# Reshaping a minibinder for a DUF4364 family protein

The target, a DUF4364 family protein from Eubacteriales: MAEPFTIYKLTILNMLDKVDFPLTNTQISDFFLEQEYTDYFRVQQVLNDLADSGLIRTESTHSNTQYYITAAGRETLGFFRDKLTDAIEHDTIAYFEKNKMALRTVNSIIADYYKTPNQDYAVRCQFRVHDTNLIDLTLTVKNKEQAEAICNNWKKQNEDVYAYLMDILMQ

The starting binder, 84 residues long: MSIEERRELRARLLAQARGYRAEYLEYLRRKGEPPTERQRRILAYMNYLVEQLEAVDYLTDARIEEYTRMLIVIQFIMEDRLHN

The predicted pose of the binder on its target:
Amino acid sequence: MAEPFTIYKLTILNMLDKVDFPLTNTQISDFFLEQEYTDYFRVQQVLNDLADSGLIRTESTHSNTQYYITAAGRETLGFFRDKLTDAIEHDTIAYFEKNKMALRTVNSIIADYYKTPNQDYAVRCQFRVHDTNLIDLTLTVKNKEQAEAICNNWKKQNEDVYAYLMDILMQ
Amino acid sequence: MSIEERRELRARLLAQARGYRAEYLEYLRRKGEPPTERQRRILAYMNYLVEQLEAVDYLTDARIEEYTRMLIVIQFIMEDRLHN
Repeated sequence: MAEPFTIYKLTILNMLDKVDFPLTNTQISDFFLEQEYTDYFRVQQVLNDLADSGLIRTESTHSNTQYYITAAGRETLGFFRDKLTDAIEHDTIAYFEKNKMALRTVNSIIADYYKTPNQDYAVRCQFRVHDTNLIDLTLTVKNKEQAEAICNNWKKQNEDVYAYLMDILMQ
Repeated sequence: MSIEERRELRARLLAQARGYRAEYLEYLRRKGEPPTERQRRILAYMNYLVEQLEAVDYLTDARIEEYTRMLIVIQFIMEDRLHN
């Protein structure tokens, strides 16, 4: 009983975090009802609890009430995102797609390294937009210190590297 | 808000943060297992807040906003069963 209530809170936070616009009560409630997670009354209780605790906020317009995730809500989701199953994540994305709700753009700057069988290091640097790699680069270096330096500099240099490569390779 | 009010608020937030950390440490002790990665991140979050509050005599407006937000997150952790 208590675990489902907390999972519903995280699910609503996850919905609000996936878009750059507020959601209405109907949009949130219809998701839960369509997926048969719970009933309308329980969704209202969860929304009220989230608002009372400061994890979401509301804004009333002339025609509706809109819900926003707060900074506290986003930090809370960051601690517990892995409690949301892949099924809930898939259902959420499918719902937004079905209802033509644009997902916010997520950019990922990823760098990591591993030791190779030849006792050198492979460094993989990625710049991803949504699920697409705009750059996926692997470099071989002699030691861990060089690998770590490349990973750290990738965080700062990824856009310049992309621009340079496009410049010279798309002539 | 006056300097005296800012000092009183800092003291109040510090007492709250210490109380939550003590409660969480007791929870972890009672489990008798090494903390999970999430539990270590939670404890680090609590420690950071306590350390920042201990390091100052009063709070600026920016710090009030940040630390109050952190306490909201900690309250969720302590009041829901997700800390384990």

The site is mostly helical. Target Leu55, Ala72, Thr76, Phe79 and Phe80 form a largely nonpolar patch, accompanied by the polar Thr6, Lys9, Glu75, Asp82 and Lys83. The binder meets it with helices 2 and 3.

Every structure and outcome here is a prediction, and nothing is measured. Each variant is built on the best design so far and compared with it. Its swaps, all in the binder, carry forward only if it ranks better.

## R41T and R69K

Problem: What happens with R41T in helix 2 and R69K in helix 3?

Solution: The variant ranks worse. Binder Thr41 still touches target Phe79, while binder Lys69 stays against target Ala71 and Ala72 and adds a salt bridge to Glu75. These contacts do not explain the decline.

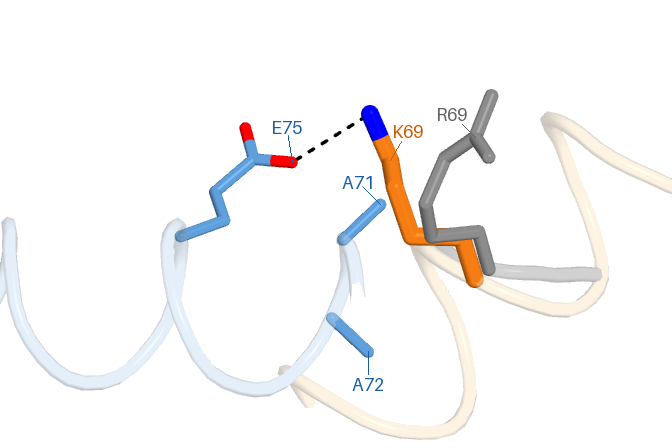
R69K beside target Ala71, Ala72 and Glu75, with the old side chain gray, the new one orange and target residues blue. Here and below, any dashes link polar atoms that lie close in one sampled model; the text counts only contacts that most of the models share.

## I72L and H83D

Problem: How does I72L in helix 3 fare with H83D in the binder's tail?

Solution: This pair ranks worse. Binder Ile72 rests on target Ala72, whereas leucine only grazes Ala72 and Ser53, perhaps because it branches differently. Binder His83 brushes target Phe80, and aspartate finds no lasting partner.

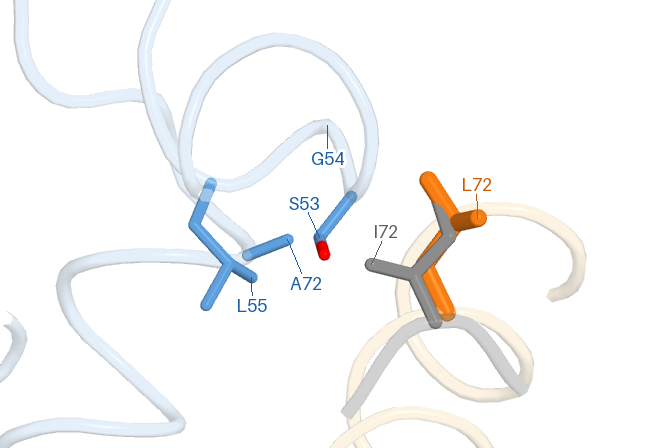
I72L near target Ser53, Gly54, Leu55 and Ala72.

## F76I and I77V

Problem: What do F76I and I77V do in helix 3?

Solution: The design ranks far worse. Binder Phe76 spans target Leu55, Thr76 and Phe80, but isoleucine reaches only Leu55. Binder Val77 keeps target Phe80, while binder Ile72 loses target Ala72. The smaller side chains probably leave the nonpolar patch underfilled.

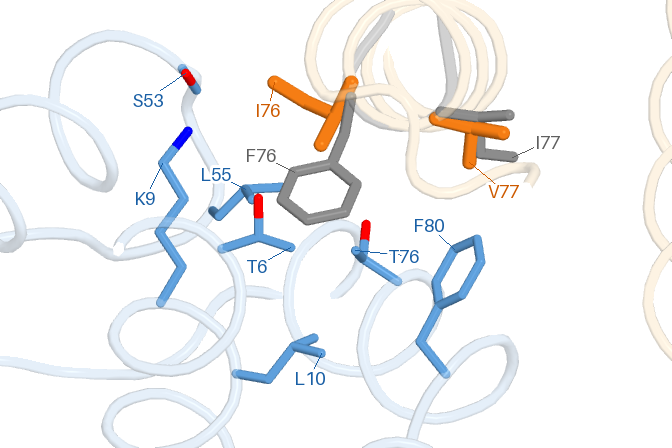
F76I and I77V with target Leu55, Thr76 and Phe80.

## R38K and Y45K

Problem: How do R38K and Y45K, both in helix 2, compare?

Solution: They rank far worse, and no reliable bound arrangement is predicted. Binder Arg38 ordinarily hydrogen-bonds to the backbone of target Phe79 and forms a salt bridge with Asp82. Binder Tyr45 lies against target Phe79 and hydrogen-bonds to Glu75. Lysine has neither arginine's branched donor group nor tyrosine's ring, so either swap could contribute.

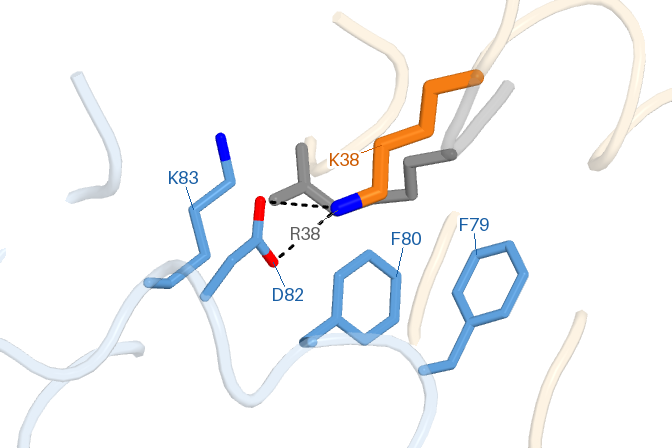
R38K with target Phe79, Phe80, Asp82 and Lys83.

## V73I and D80S

Problem: What follows from V73I and D80S in helix 3?

Solution: The result ranks far worse. Binder Ile73 keeps valine's contacts with target Ala72 and Phe79 and adds Glu75. Binder Ser80 still touches target Thr6, but loses aspartate's hydrogen bond to it and the salt bridge to target Lys9. Serine may be too short, or isoleucine too bulky.

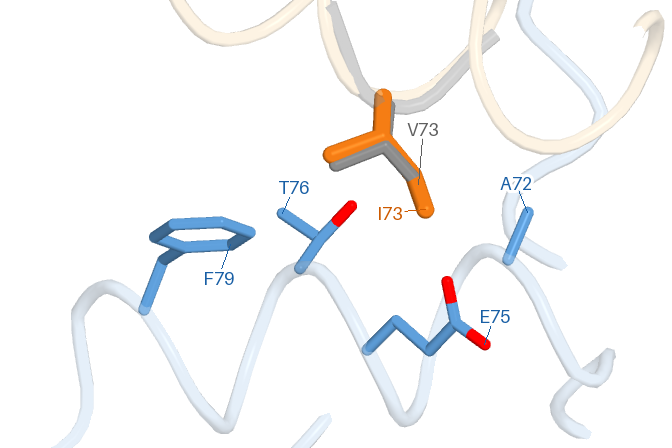
V73I among target Ala72, Glu75, Thr76 and Phe79.

## R38K and F76Y

Problem: Where does R38K land when paired with F76Y?

Solution: This combination ranks far worse, and the predicted complex is too uncertain to supply new contacts. Lysine may disrupt binder Arg38's bonds to target Phe79 and Asp82, while tyrosine brings a hydroxyl toward the nonpolar target Leu55 and Phe80. Their effects cannot be separated.

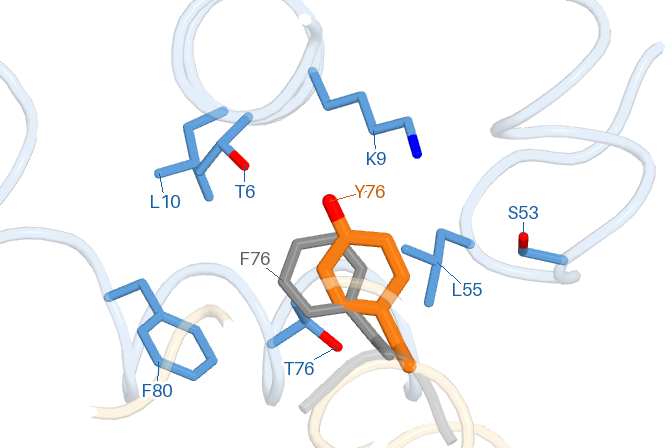
F76Y near target Leu10, Leu55, Thr76 and Phe80.

## D80N and L82V

Problem: What comes of D80N and L82V at the end of helix 3?

Solution: The variant ranks better and becomes the best design so far. Neutral binder Asn80 keeps the hydrogen bond to target Thr6 but gives up the salt bridge to Lys9. Binder Val82 loses leucine's contacts with target Thr6, Phe80 and Lys83.

Meanwhile, binder His83 settles against target Thr6 and gains a backbone hydrogen bond to target Lys83. This rearrangement of the tail may outweigh the losses, though neither swap can be credited alone.

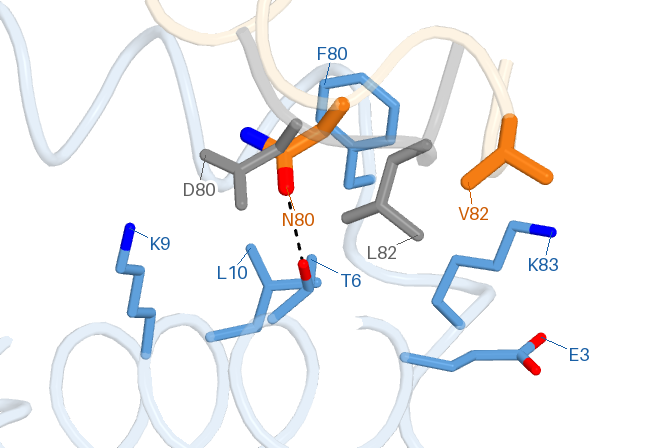
D80N and L82V with target Thr6, Lys9, Phe80 and Lys83.

## F76Y and H83Y

Problem: How does the updated design respond to F76Y and H83Y?

Solution: It ranks far worse. Binder Tyr76 gains target Lys9 but leaves Leu10 and Phe80, possibly because its hydroxyl favors polar surroundings. Binder Tyr83 loses histidine's contacts with target Glu3, Thr6 and Lys83. Binder Asn80 also shifts its hydrogen bond from target Thr6 to Lys9.

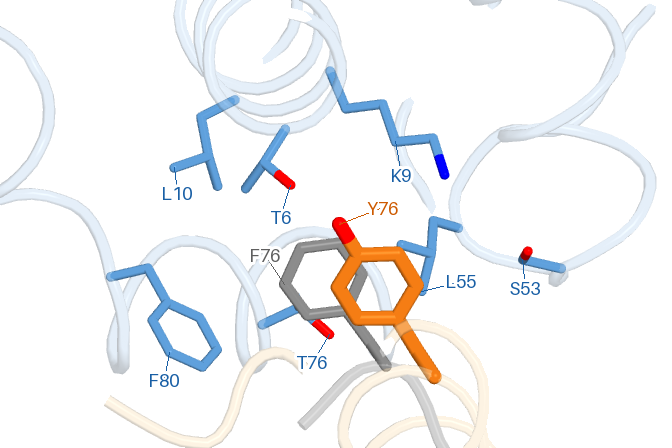
F76Y beside target Lys9, Leu10, Leu55 and Phe80.

## Q75K and R81F

Problem: What is the effect of Q75K and R81F in helix 3?

Solution: The pair ranks better, so both swaps carry forward. Binder position 75 has no stable target contact before or after. Binder Arg81 has none either, but Phe81 lies against target Ala2, Thr6 and Phe80. Burying this ring is a plausible source of the gain, although it is not tested alone.

Binder Asn80 adds a hydrogen bond to target Lys9, and binder Asn84 reaches target Glu3. Binder His83 releases target Thr6 and Lys83.

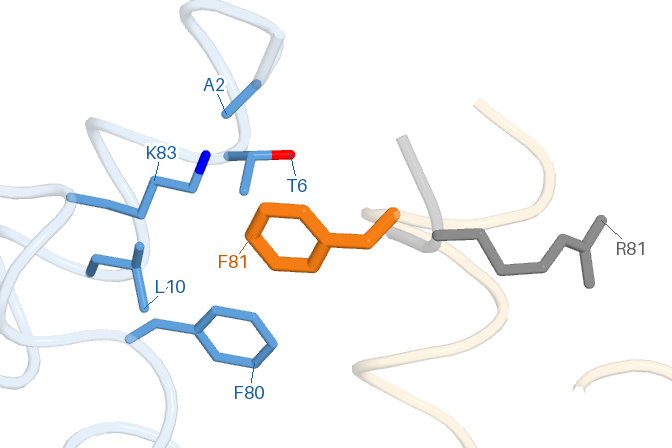
R81F with target Ala2, Thr6 and Phe80.

## A11D and N84Q

Problem: What happens with A11D in helix 1 and N84Q in the tail?

Solution: The variant ranks about the same, and the best design so far stands. Binder position 11 engages the target with neither side chain. Binder Gln84 touches target Glu3 as asparagine does, consistent with one amide standing in for another.

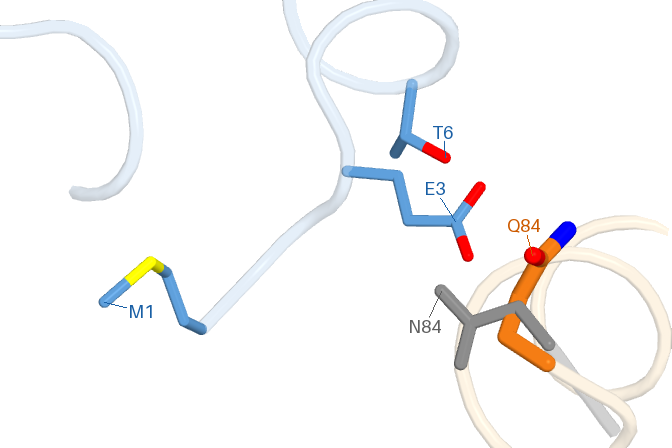
N84Q near target Met1, Glu3 and Thr6.

## V73I and F76Y

Problem: How do V73I and F76Y behave together?

Solution: Together they rank far worse. Binder Ile73 again adds target Glu75. Binder Tyr76 hydrogen-bonds to target Lys9 and Asp49 but abandons Leu10, Thr76 and Phe80, and binder Asn80 loses target Thr6. The new hydrogen bonds apparently fail to repay the lost packing, though Ile73 may share the cost.

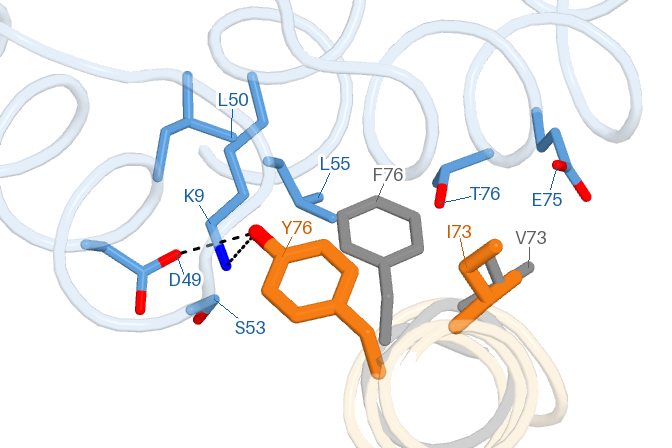
F76Y and V73I with target Lys9, Asp49, Leu55 and Glu75.

## N80D and N84Q

Problem: What does restoring aspartate with N80D do alongside N84Q?

Solution: The ranking is essentially unchanged. Binder Asp80 keeps the hydrogen bond to target Thr6 and trades the one to Lys9 for a salt bridge. Binder Gln84 only skims target Glu3, and binder Phe76 loses target Lys9. The charge seems to offer no net advantage.

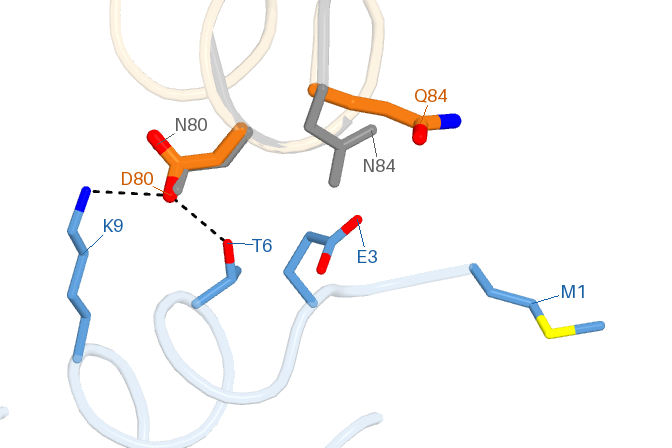
N80D and N84Q beside target Glu3, Thr6 and Lys9.

## K31R and N80D

Problem: What if N80D comes with K31R in helix 1?

Solution: This variant ranks roughly level with the best design so far. Neither lysine nor arginine at binder position 31 holds a target contact, and binder Asp80 again bonds to target Thr6 and Lys9. Aspartate and asparagine appear interchangeable in this setting.

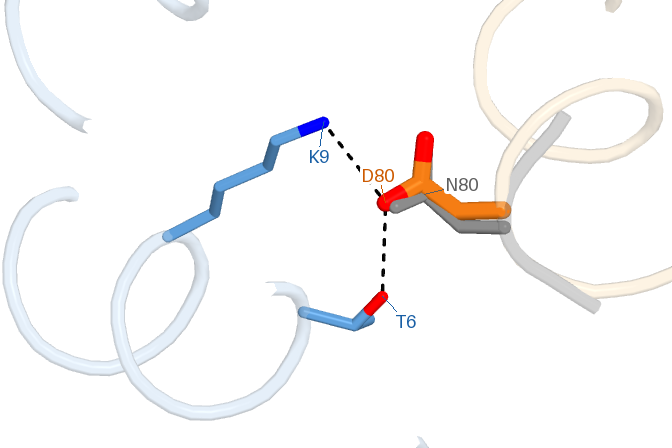
N80D with target Thr6 and Lys9.

## R41D and Y45Q

Problem: How do R41D and Y45Q in helix 2 fare?

Solution: They rank far worse. Binder Arg41 and Tyr45 both lean on target Phe79. Aspartate loses that contact, while glutamine scarcely reaches the ring and lacks tyrosine's hydrogen bond to target Glu75. Uncovering target Phe79 is a likely cost.

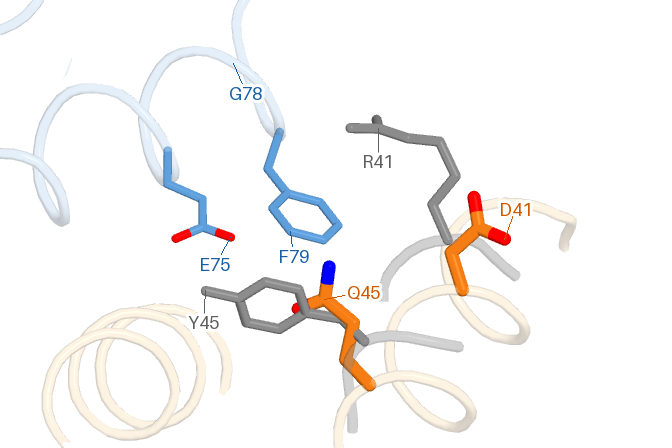
Y45Q and R41D near target Glu75, Gly78 and Phe79.

## F81P and N84Q

Problem: What results from F81P with N84Q?

Solution: The design ranks worse. Binder Pro81 touches target Glu3 instead of Ala2, Thr6 and Phe80, and binder Gln84 disengages. Since N84Q is tolerated in other variants, proline is the likelier cause: it removes the aromatic ring and may distort the helix.

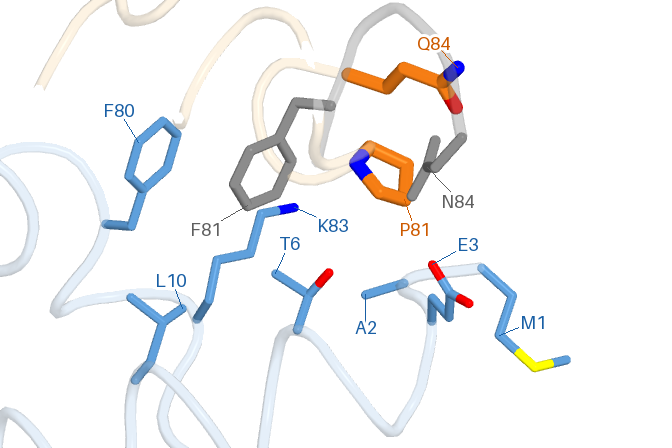
F81P and N84Q with target Ala2, Glu3, Thr6 and Phe80.

## I72T and F81Y

Problem: Where do I72T and F81Y place the design?

Solution: With these swaps it ranks worse. Binder Thr72 keeps target Ala72 but exchanges Leu55 for Gly54. Binder Tyr81 keeps target Phe80 but loses Ala2 and Thr6, and binder Phe76 slips off target Leu10 and Phe80. Each swap adds a hydroxyl, which may suit these largely nonpolar surroundings poorly.

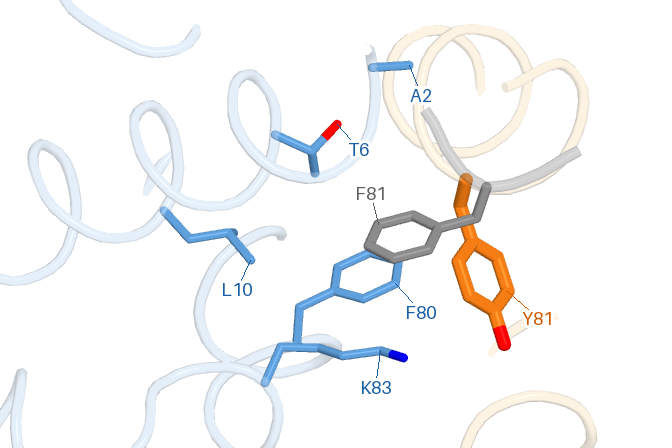
F81Y beside target Ala2, Thr6, Leu10 and Phe80.

## What this target wants

The best design overall carries Q75K, D80N, R81F and L82V. It ranks far better than the start, and its interface is predicted with confidence.

Its sequence: MSIEERRELRARLLAQARGYRAEYLEYLRRKGEPPTERQRRILAYMNYLVEQLEAVDYLTDARIEEYTRMLIVIKFIMENFVHN

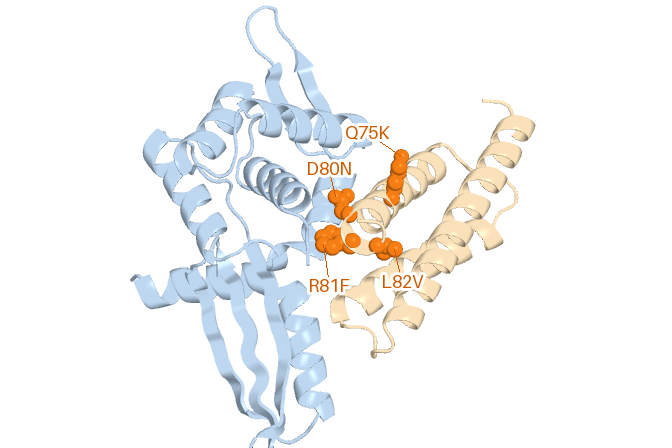
The final complex, with the target pale blue, the binder pale orange and side chains changed from the start as orange spheres.

Because the swaps come in pairs, preferences at single positions are inferences. On helix 2, the predictions favor long or aromatic side chains around target Phe79, supplied by binder Arg41, Ile42 and Tyr45. They also favor polar links from binder Arg38 to target Asp82 and from binder Tyr45 to target Glu75.

On helix 3, they favor a nonpolar face of binder Ile72, Val73, Phe76, Ile77 and Phe81, with both rings against target Phe80. Binder position 80 accepts asparagine or aspartate, each able to reach target Thr6 and Lys9.

The predictions argue against variants with tyrosine or isoleucine at binder position 76, proline or tyrosine at 81, isoleucine at 73, lysine at 38, or no ring at 45. Keeping the nonpolar patch covered appears to matter more than adding polar bonds.